The target is a DUF2442 domain-containing protein from the Terrabacteria group, and the sequence used here may be just one domain of it. Its binding site spans helices, strands and loops, with aromatic side chains set among polar and charged ones.

Target sequence: MLQPKLVRVEAIFPLTLRLYYETGEVKLFGVTPYATGSWFGELKDEAYFKSVRLLPGGVGSEWNNGQDISPHELYERSVPA

The binder was an antibody Fv, with its heavy chain (HC) and light chain (LC) each numbered sequentially.

Starting design: VH: EVQLVESGGGLVQPGGSLRLSCAASGLTVSSGGMRWVRQAPGKGLEWVSLILYSGSTYYADSVKGRFIISRHNSKNILYLQMNSLRAEDTAVYFCARGHSMFSLDVWGQGTAVTVSA VL: DIQLTQSPSFLSASVGDRVTITCRASQGISIYLAWYQQKPGRAPKLLIYAADSLESGVPSRFSGSGSGTVFTLTISSLQPEDFATYYCQQGDDPRITFGQGTKLEIK

The predicted pose of the binder on its target:
Amino acid sequence: MLQPKLVRVEAIFPLTLRLYYETGEVKLFGVTPYATGSWFGELKDEAYFKSVRLLPGGVGSEWNNGQDISPHELYERSVPA
Amino acid sequence: EVQLVESGGGLVQPGGSLRLSCAASGLTVSSGGMRWVRQAPGKGLEWVSLILYSGSTYYADSVKGRFIISRHNSKNILYLQMNSLRAEDTAVYFCARGHSMFSLDVWGQGTAVTVSA
Amino acid sequence: DIQLTQSPSFLSASVGDRVTITCRASQGISIYLAWYQQKPGRAPKLLIYAADSLESGVPSRFSGSGSGTVFTLTISSLQPEDFATYYCQQGDDPRITFGQGTKLEIK
């Protein structure tokens, strides 16, 4: 199933994304389970975590060194804000 | 429909150059990490290069200094400039999108490069 | 670079068999392991991502498990369309790497 498009993404302490969808939904996604390993472990640094940005066209989000989480997973595993 | 279509392969002599193109439709080449992966005849898959959303580039040691990954965002095309080609560069070259937890979920059908005297 | 070694390199099996392919990483890669199926003359197809997550549209007879350095792909009951070459791939580094492949042939 396709998820709605993101219109805004905010990094929130600790390791949480606030996701704003084109539907008006606002959802919270905990990143802590993903912040492990050599590449994704960089997300543990809150200064780096703040580098998250919305991809063009609202198709997802990405951190500076290319880490991303599936748009479907972001929508399905987040909780209403 | 999401699609990646490679072109520009062919026969080239050692020391020659070739530029591969990957035209994207249904996705944007600048919206995530794009990669080149190659497969020599009868062999396994070998990662070649990556360009991130930020523009940062990464290369396999076997091609570093000889290959240049780039993109043209308004044309929605990914490129691989291959210089100083060697016989061991003979392969089918695929472009692929990195998505879904660093997996490669969209692949082109590949373009063949043969480096032979 | 992170090296991935698959075992076995070749596997002969019959329709209906249960098969398991192992991928071993030279260092810990957490859960960042994907599995691909490739048929001759075709591009690879993603089967499993994040060690155990089934890609959309992939039959449930495929499953993945593992973390750290040892991972497995299991096909619970082989079908005729499953005879192919399978690759593991690590994504714990921007410089991704693939296993050498496992060719699954009909017995």
């Amino acid at each position: 199933m396709l998820q709605p498009k993101l219109v805004r993404v905010e990094a929130i302490f600790p390791l949480t994304l606030r996701l704003y969808y084109e539907t008006g939904e606002v959802k919270l996604f905990g990143v802590t389970p993903y912040a492990t390993g050599s590449w994704f472990g960089e997300l543990k640094d809150e200064a780096y975590f703040k580098s998250v940005r919305l991809l063009p066209g609202g198709v997802g989000s990405e951190w500076n060194n290319g880490q991303d989480i599936s748009p479907h997973e972001l929508y399905e595993r987040s909780v209403p804000a | 429909e999401v699609q990646l279509v490679e072109s520009g392969g062919g026969l080239v002599q050692p020391g020659g150059s070739l530029r591969l193109s990957c035209a994207a439709s249904g996705l944007t080449v600048s919206s995530g990490g794009m990669r080149w992966v190659r497969q020599a005849p009868g062999k396994g898959l070998e990662w070649v290069s990556l360009i991130l959303y930020s523009g940062s580039t990464y290369y396999a040691d076997s091609v570093k200094g000889r290959f240049i990954i780039s993109r043209h965002n308004s044309k929605n095309i990914l490129y691989l400039q291959m210089n100083s080609l060697r016989a061991e560069d003979t392969a089918v070259y695929f472009c692929a999108r990195g998505h879904s937890m660093f997996s490669l979920d969209v692949w082109g059908q590949g373009t063949a490069v043969t480096v032979s005297a | 670079d992170i090296q991935l070694t698959q075992s076995p390199s070749f596997l002969s099996a019959s329709v209906g068999d249960r098969v398991t392919i192992t991928c071993r990483a030279s260092q810990g890669i957490s859960i960042y392991l994907a599995w691909y199926q490739q048929k001759p003359g075709r591009a690879p197809k993603l089967l499993i991502y994040a060690a155990d997550s089934l890609e959309s549209g992939v039959p449930s007879r495929f499953s993945g498990s593992g973390s750290g350095t040892v991972f497995t792909l299991t096909i619970s009951s082989l079908q005729p369309e499953d005879f192919a070459t399978y690759y593991c791939q690590q994504g714990d580094d921007p410089r991704i790497t693939f296993g050498q492949g496992t060719k699954l042939e009909i017995k």

All structures, and all verdicts on whether an edit helped, hurt or changed nothing, were computed rather than measured. Each variant was made from the best design so far, called the baseline, and compared with it.

At the start, HC M101 and F102 in CDR-H3 rested against target Y34 and W39, respectively, while HC Y53 lay on target L55 and E62. The LC gripped the stretch from target Y34 to F40, mainly through its Y32, D92 and P94.

The first variant, S to P at HC position 54 in CDR-H2, was predicted to be neutral. Serine only grazed target R53 and E62, and proline did much the same while also brushing target N64. With so little contact either way, there was apparently little at stake. The baseline stayed.

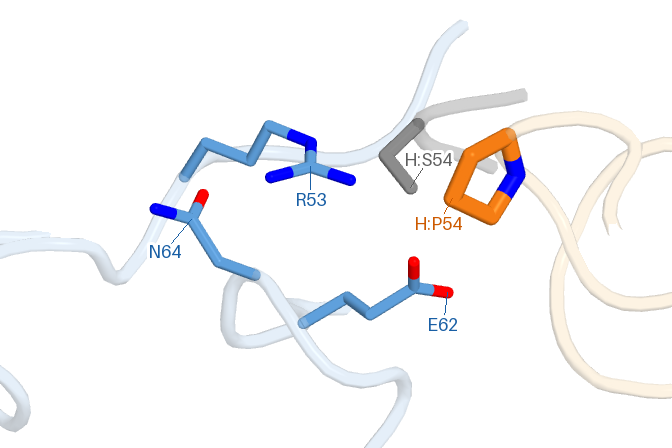
HC S to P at position 54 near target R53, E62 and N64, with the old side chain gray, the new one orange and target residues blue, as in all the close-ups. Each close-up shows one of several predicted models, with close polar atoms joined by dashes; only those that persist from model to model count as bonds in the text.

Changing S to D at LC position 30 in CDR-L1 was expected to reduce affinity. Serine had sat against target T36, but the variant could not be placed on the target with confidence. A charge may be unwelcome beside this uncharged loop, though no reliable structure supported that reading. Serine was kept.

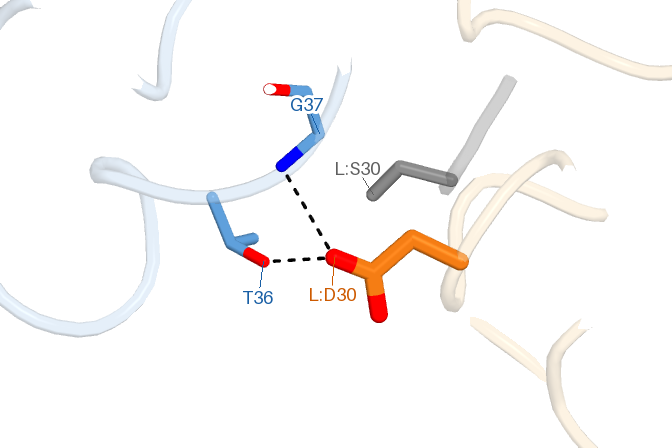
LC S to D at position 30, with target T36 and G37.

Back at HC position 54, S to D gave a predicted loss and was dropped. Serine's faint contacts gave way to an uncertain binding arrangement. Since proline had been tolerated, the trouble may have been the negative charge, with target E62 nearby.

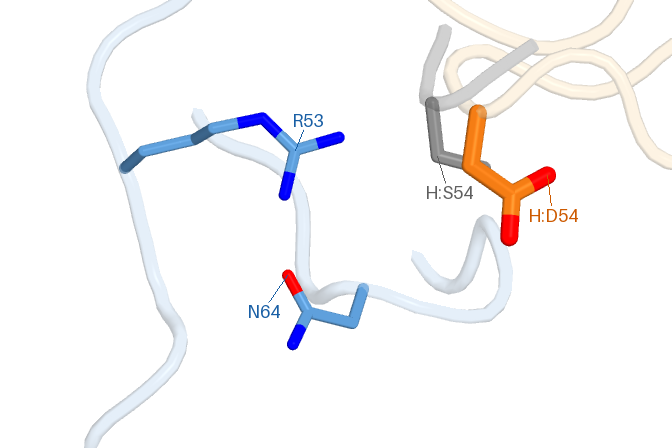
HC S to D at position 54, with target R53 and N64.

With P to F at LC position 94 in CDR-L3, computed binding went down. Proline had leaned against target W39, whereas phenylalanine yielded no dependable model of the complex. The larger ring may not have fitted, or the loop may have needed proline's rigidity. Proline remained.

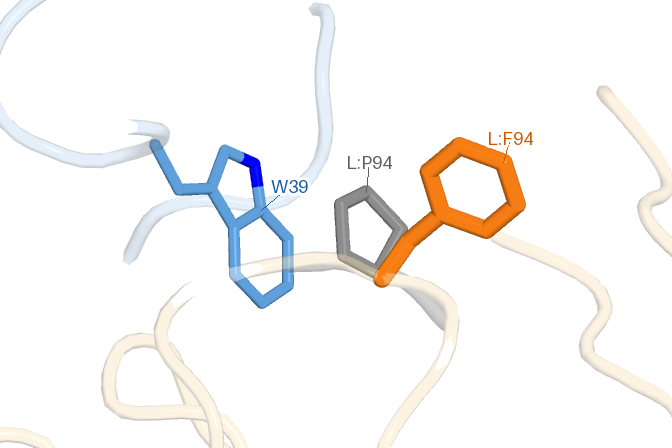
LC P to F at position 94 beside target W39, with the variant overlaid on the earlier design's pose.

Next came Y to F at LC position 32 in CDR-L1, a predicted gain. Tyrosine had hydrogen-bonded to the backbone of target Y34 and T36. Phenylalanine gave up those bonds but kept the ring's contacts with target T36 and F40. Meanwhile, the backbones of HC M101 and F102 formed hydrogen bonds with target D68, and HC Y53 lost its packing against target E62. Removing the hydroxyl may have let the antibody settle into a better position. This variant became the baseline.

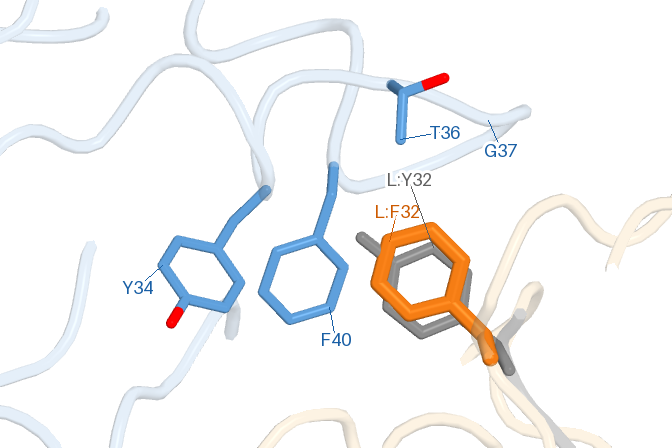
LC Y to F at position 32, with target Y34, T36, G37 and F40.

The edit S to R at LC position 53 in CDR-L2 was expected to enhance affinity. Serine had hydrogen-bonded to target R77. The longer arginine lay against both target E73 and R77 and formed a salt bridge with E73, which seemingly outweighed having two positive charges close together. Arginine was carried forward.

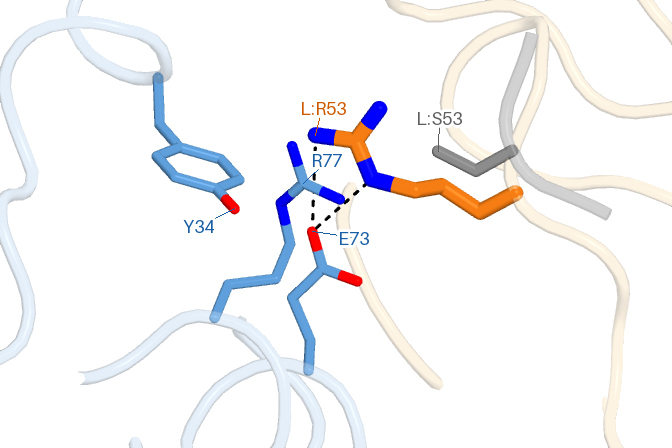
LC S to R at position 53, with target Y34, E73 and R77.

Swapping M to W at HC position 101 in CDR-H3 left computed binding about the same. Methionine touched target Y34 and F40, and its backbone bonded to target D68. Tryptophan preserved all this, reached target I69 and E73, and hydrogen-bonded to E73. The contacts did not explain why the extra reach brought no benefit, and the baseline kept methionine.

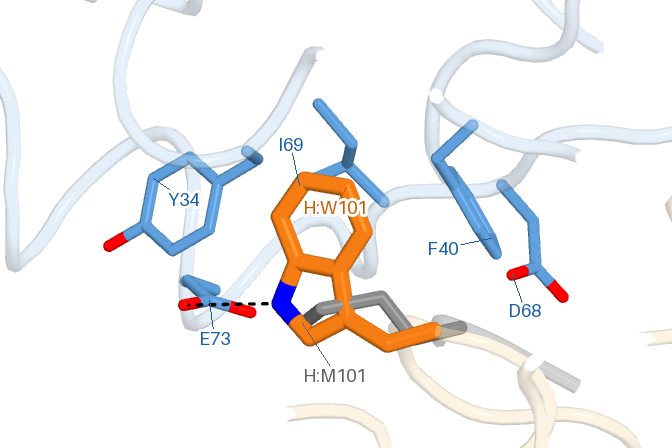
HC M to W at position 101, with target Y34, F40, D68, I69 and E73.

In the same loop, H to R at HC position 99 was predicted to be deleterious. Histidine had rested on target S70, while arginine merely skimmed target D68 and made no salt bridge. HC M101 also lost its contact with target F40 and its bond to the backbone of D68, suggesting that the long side chain disturbed the loop's seating. The edit was discarded.

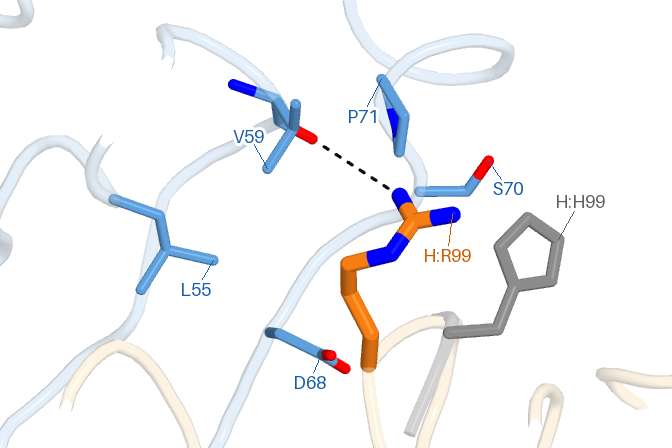
HC H to R at position 99, with target L55, V59, D68, S70 and P71.

For G to R at HC position 32 in CDR-H1, no real change in affinity was predicted. Glycine scarcely met target L55 and E62. Arginine lay against target V59 without pairing with E62, so its charge apparently went unused. The baseline was unchanged.

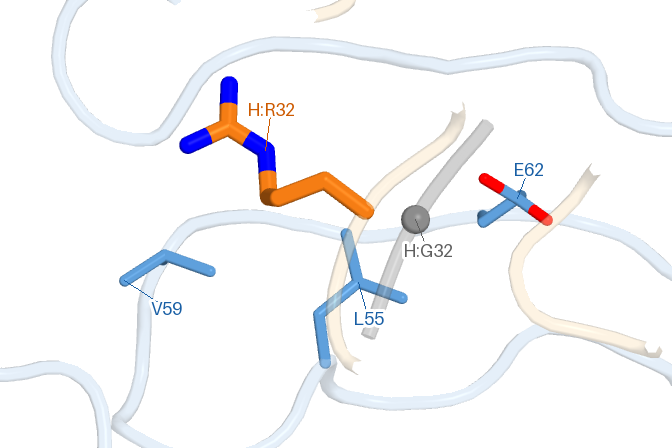
HC G to R at position 32, with target L55, V59 and E62.

Computed binding went up with F to G at HC position 102 in CDR-H3. Phenylalanine had contacted target W39, F40, G66 and Q67, while glycine retained only the backbone hydrogen bond to target D68. Elsewhere, LC D92 gained a bond to the backbone of target W39, and HC H99 left target S70. Lost packing cannot itself explain a gain, but the ring may have been crowding the interface. Glycine entered the baseline.

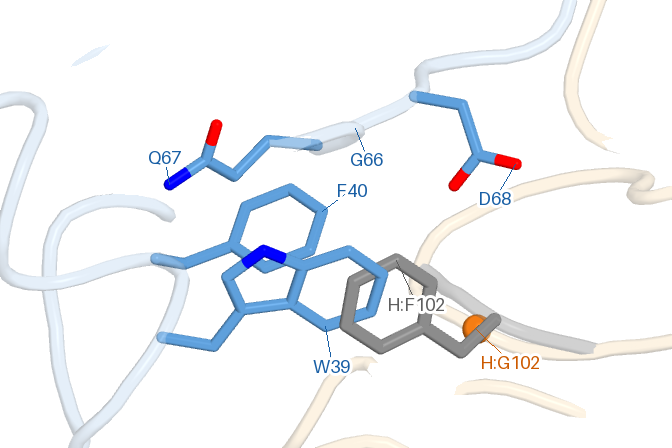
HC F to G at position 102, with target W39, F40, G66, Q67 and D68.

A predicted loss followed M to P at HC position 101. Proline still touched target Y34 and F40, but lost methionine's contact with target E73 and its backbone bonds to target D68. On either side, HC S100 let go of target S70 and HC G102 of D68. Proline has no backbone NH to donate and restricts the loop's shape, which probably broke this network. Methionine stayed.

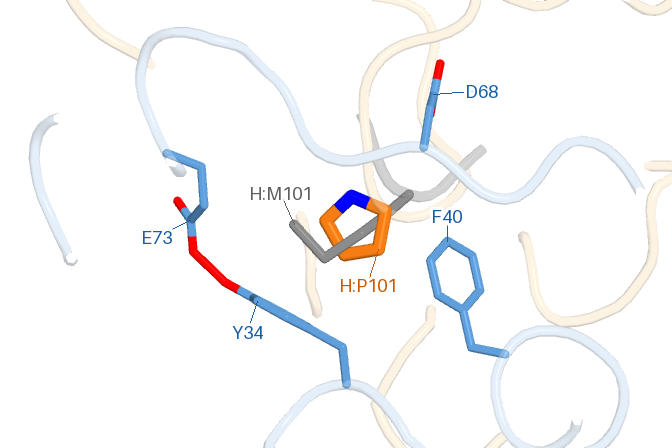
HC M to P at position 101, with target Y34, F40, D68 and E73.

Changing D to F at LC position 93 in CDR-L3 was expected to reduce affinity sharply, and was not adopted. Aspartate made only glancing contact with target W39, and phenylalanine was similarly marginal against target S38 and W39. These contacts did not account for so large an effect, though aspartate may have helped shape the loop.

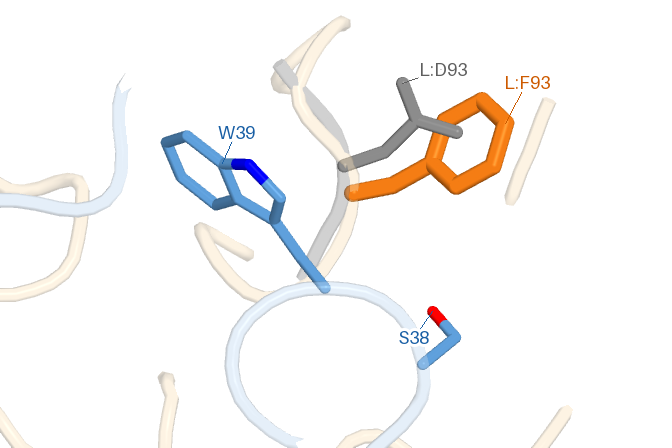
LC D to F at position 93, with target S38 and W39.

The reversal R to S at LC position 53 lowered computed binding. Serine hardly reached target E73 or R77, and the salt bridge disappeared. This supported the view that a long, positive side chain suited the spot, and arginine was retained.

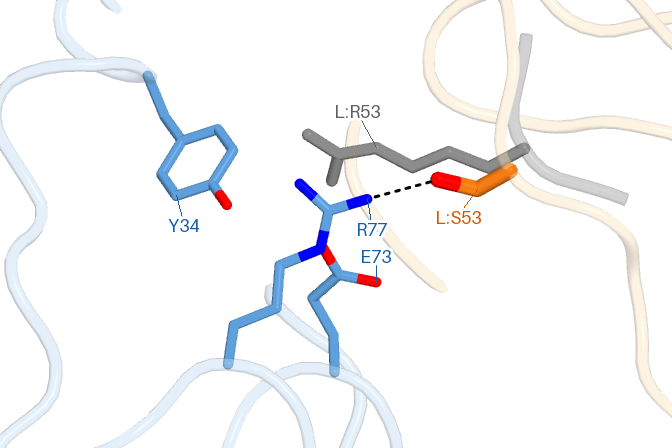
LC R to S at position 53, with target Y34, E73 and R77.

Tried again on the current baseline, M to W at HC position 101 was predicted to be beneficial. Tryptophan kept methionine's contacts with target Y34, F40 and E73 and its backbone bonds to target D68. It added target F29 and I69, plus a hydrogen bond to E73. LC I31 and R53 also engaged target Y34, and LC Y49 met E73. The only sequence difference from the earlier, neutral attempt was glycine at HC position 102, which may have given the large ring freedom to settle deeper. Tryptophan joined the baseline.

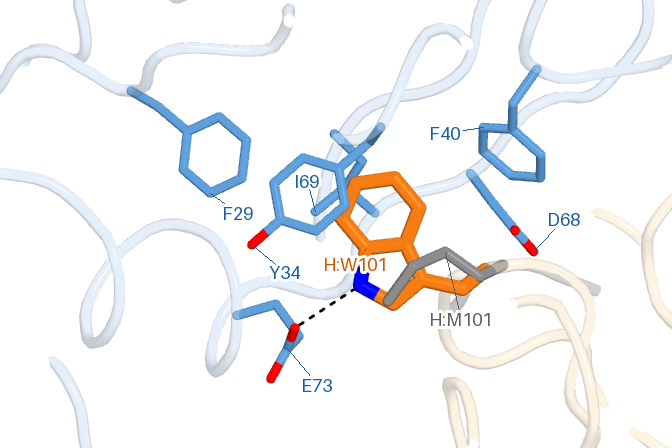
HC M to W at position 101, with target F29, Y34, F40, D68, I69 and E73.

The edit L to V at HC position 52 in CDR-H2 brought a predicted gain. Both side chains lay against target N65 and G66, but with valine, HC S54 and Y58 hydrogen-bonded to the backbones of target N64 and N65, respectively. The shorter side chain probably let the loop draw closer, offsetting contacts that LC S30 and D92 lost along target T36 to S38. This became the baseline.

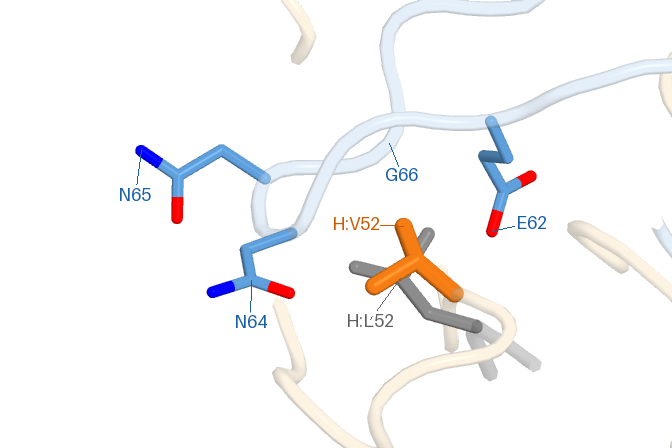
HC L to V at position 52, with target E62, N64, N65 and G66.

With V to Y at HC position 52, computed binding fell steeply. Tyrosine kept valine's contacts, reached target W39 and bonded to the backbone of target N65, but the new hydrogen bonds from HC S54 and Y58 vanished. Its bulk likely held the loop away from the target, so valine stayed.

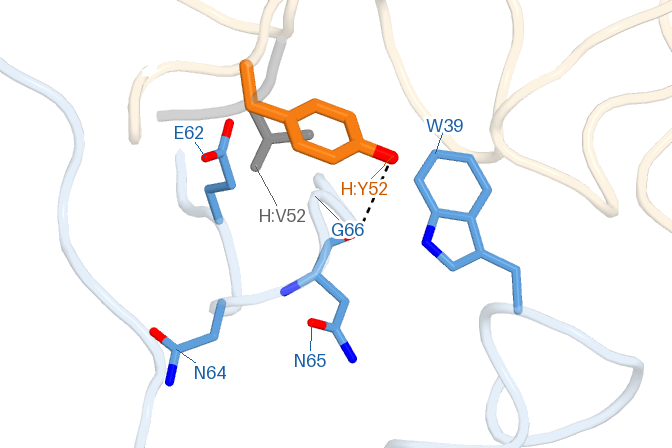
HC V to Y at position 52, with target W39, E62, N64, N65 and G66.

The best design overall therefore carried L to V at position 52, M to W at position 101 and F to G at position 102 in the HC, with Y to F at position 32 and S to R at position 53 in the LC. Its interface was modelled with confidence, and its predicted binding was far better than that of the starting design.

Final design: VH: EVQLVESGGGLVQPGGSLRLSCAASGLTVSSGGMRWVRQAPGKGLEWVSLIVYSGSTYYADSVKGRFIISRHNSKNILYLQMNSLRAEDTAVYFCARGHSWGSLDVWGQGTAVTVSA VL: DIQLTQSPSFLSASVGDRVTITCRASQGISIFLAWYQQKPGRAPKLLIYAADRLESGVPSRFSGSGSGTVFTLTISSLQPEDFATYYCQQGDDPRITFGQGTKLEIK

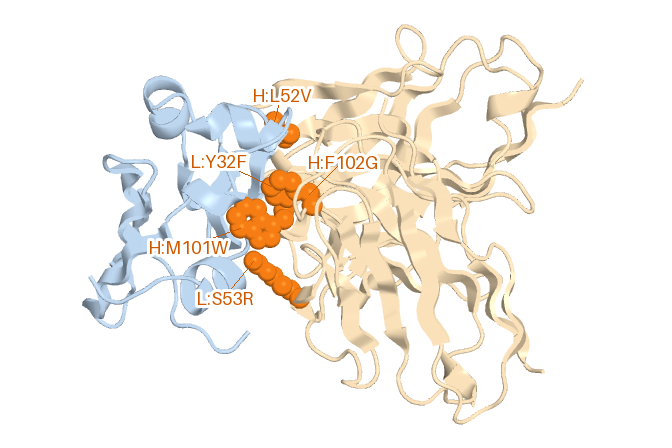
The whole final complex, with the target pale blue, the binder pale orange and side chains that differ from the start as orange spheres.

For this target, the predictions favor a large aromatic at HC position 101, set among target F29, Y34, F40 and I69 and hydrogen-bonded to target E73. They favor it alongside glycine at HC position 102, with both backbones free to bond to target D68. A compact hydrophobic residue at HC position 52 appears to let CDR-H2 meet the backbone of target N64 and N65, while HC Y53 covers target R53, L55 and P56. In the LC, they favor phenylalanine at position 32 against target Y34 and F40, arginine at position 53 paired with target E73, and the original D92, D93 and P94 along target S38 and W39.

The predictions argue against proline at HC position 101, arginine at HC position 99, and aspartate at HC position 54 or LC position 30. They also disfavor aromatic bulk at HC positions 52 and 102 and LC positions 93 and 94, all near target W39. Extra side-chain contact was a poor guide on its own, and the modelled interface often did better when its loops had room to make backbone hydrogen bonds.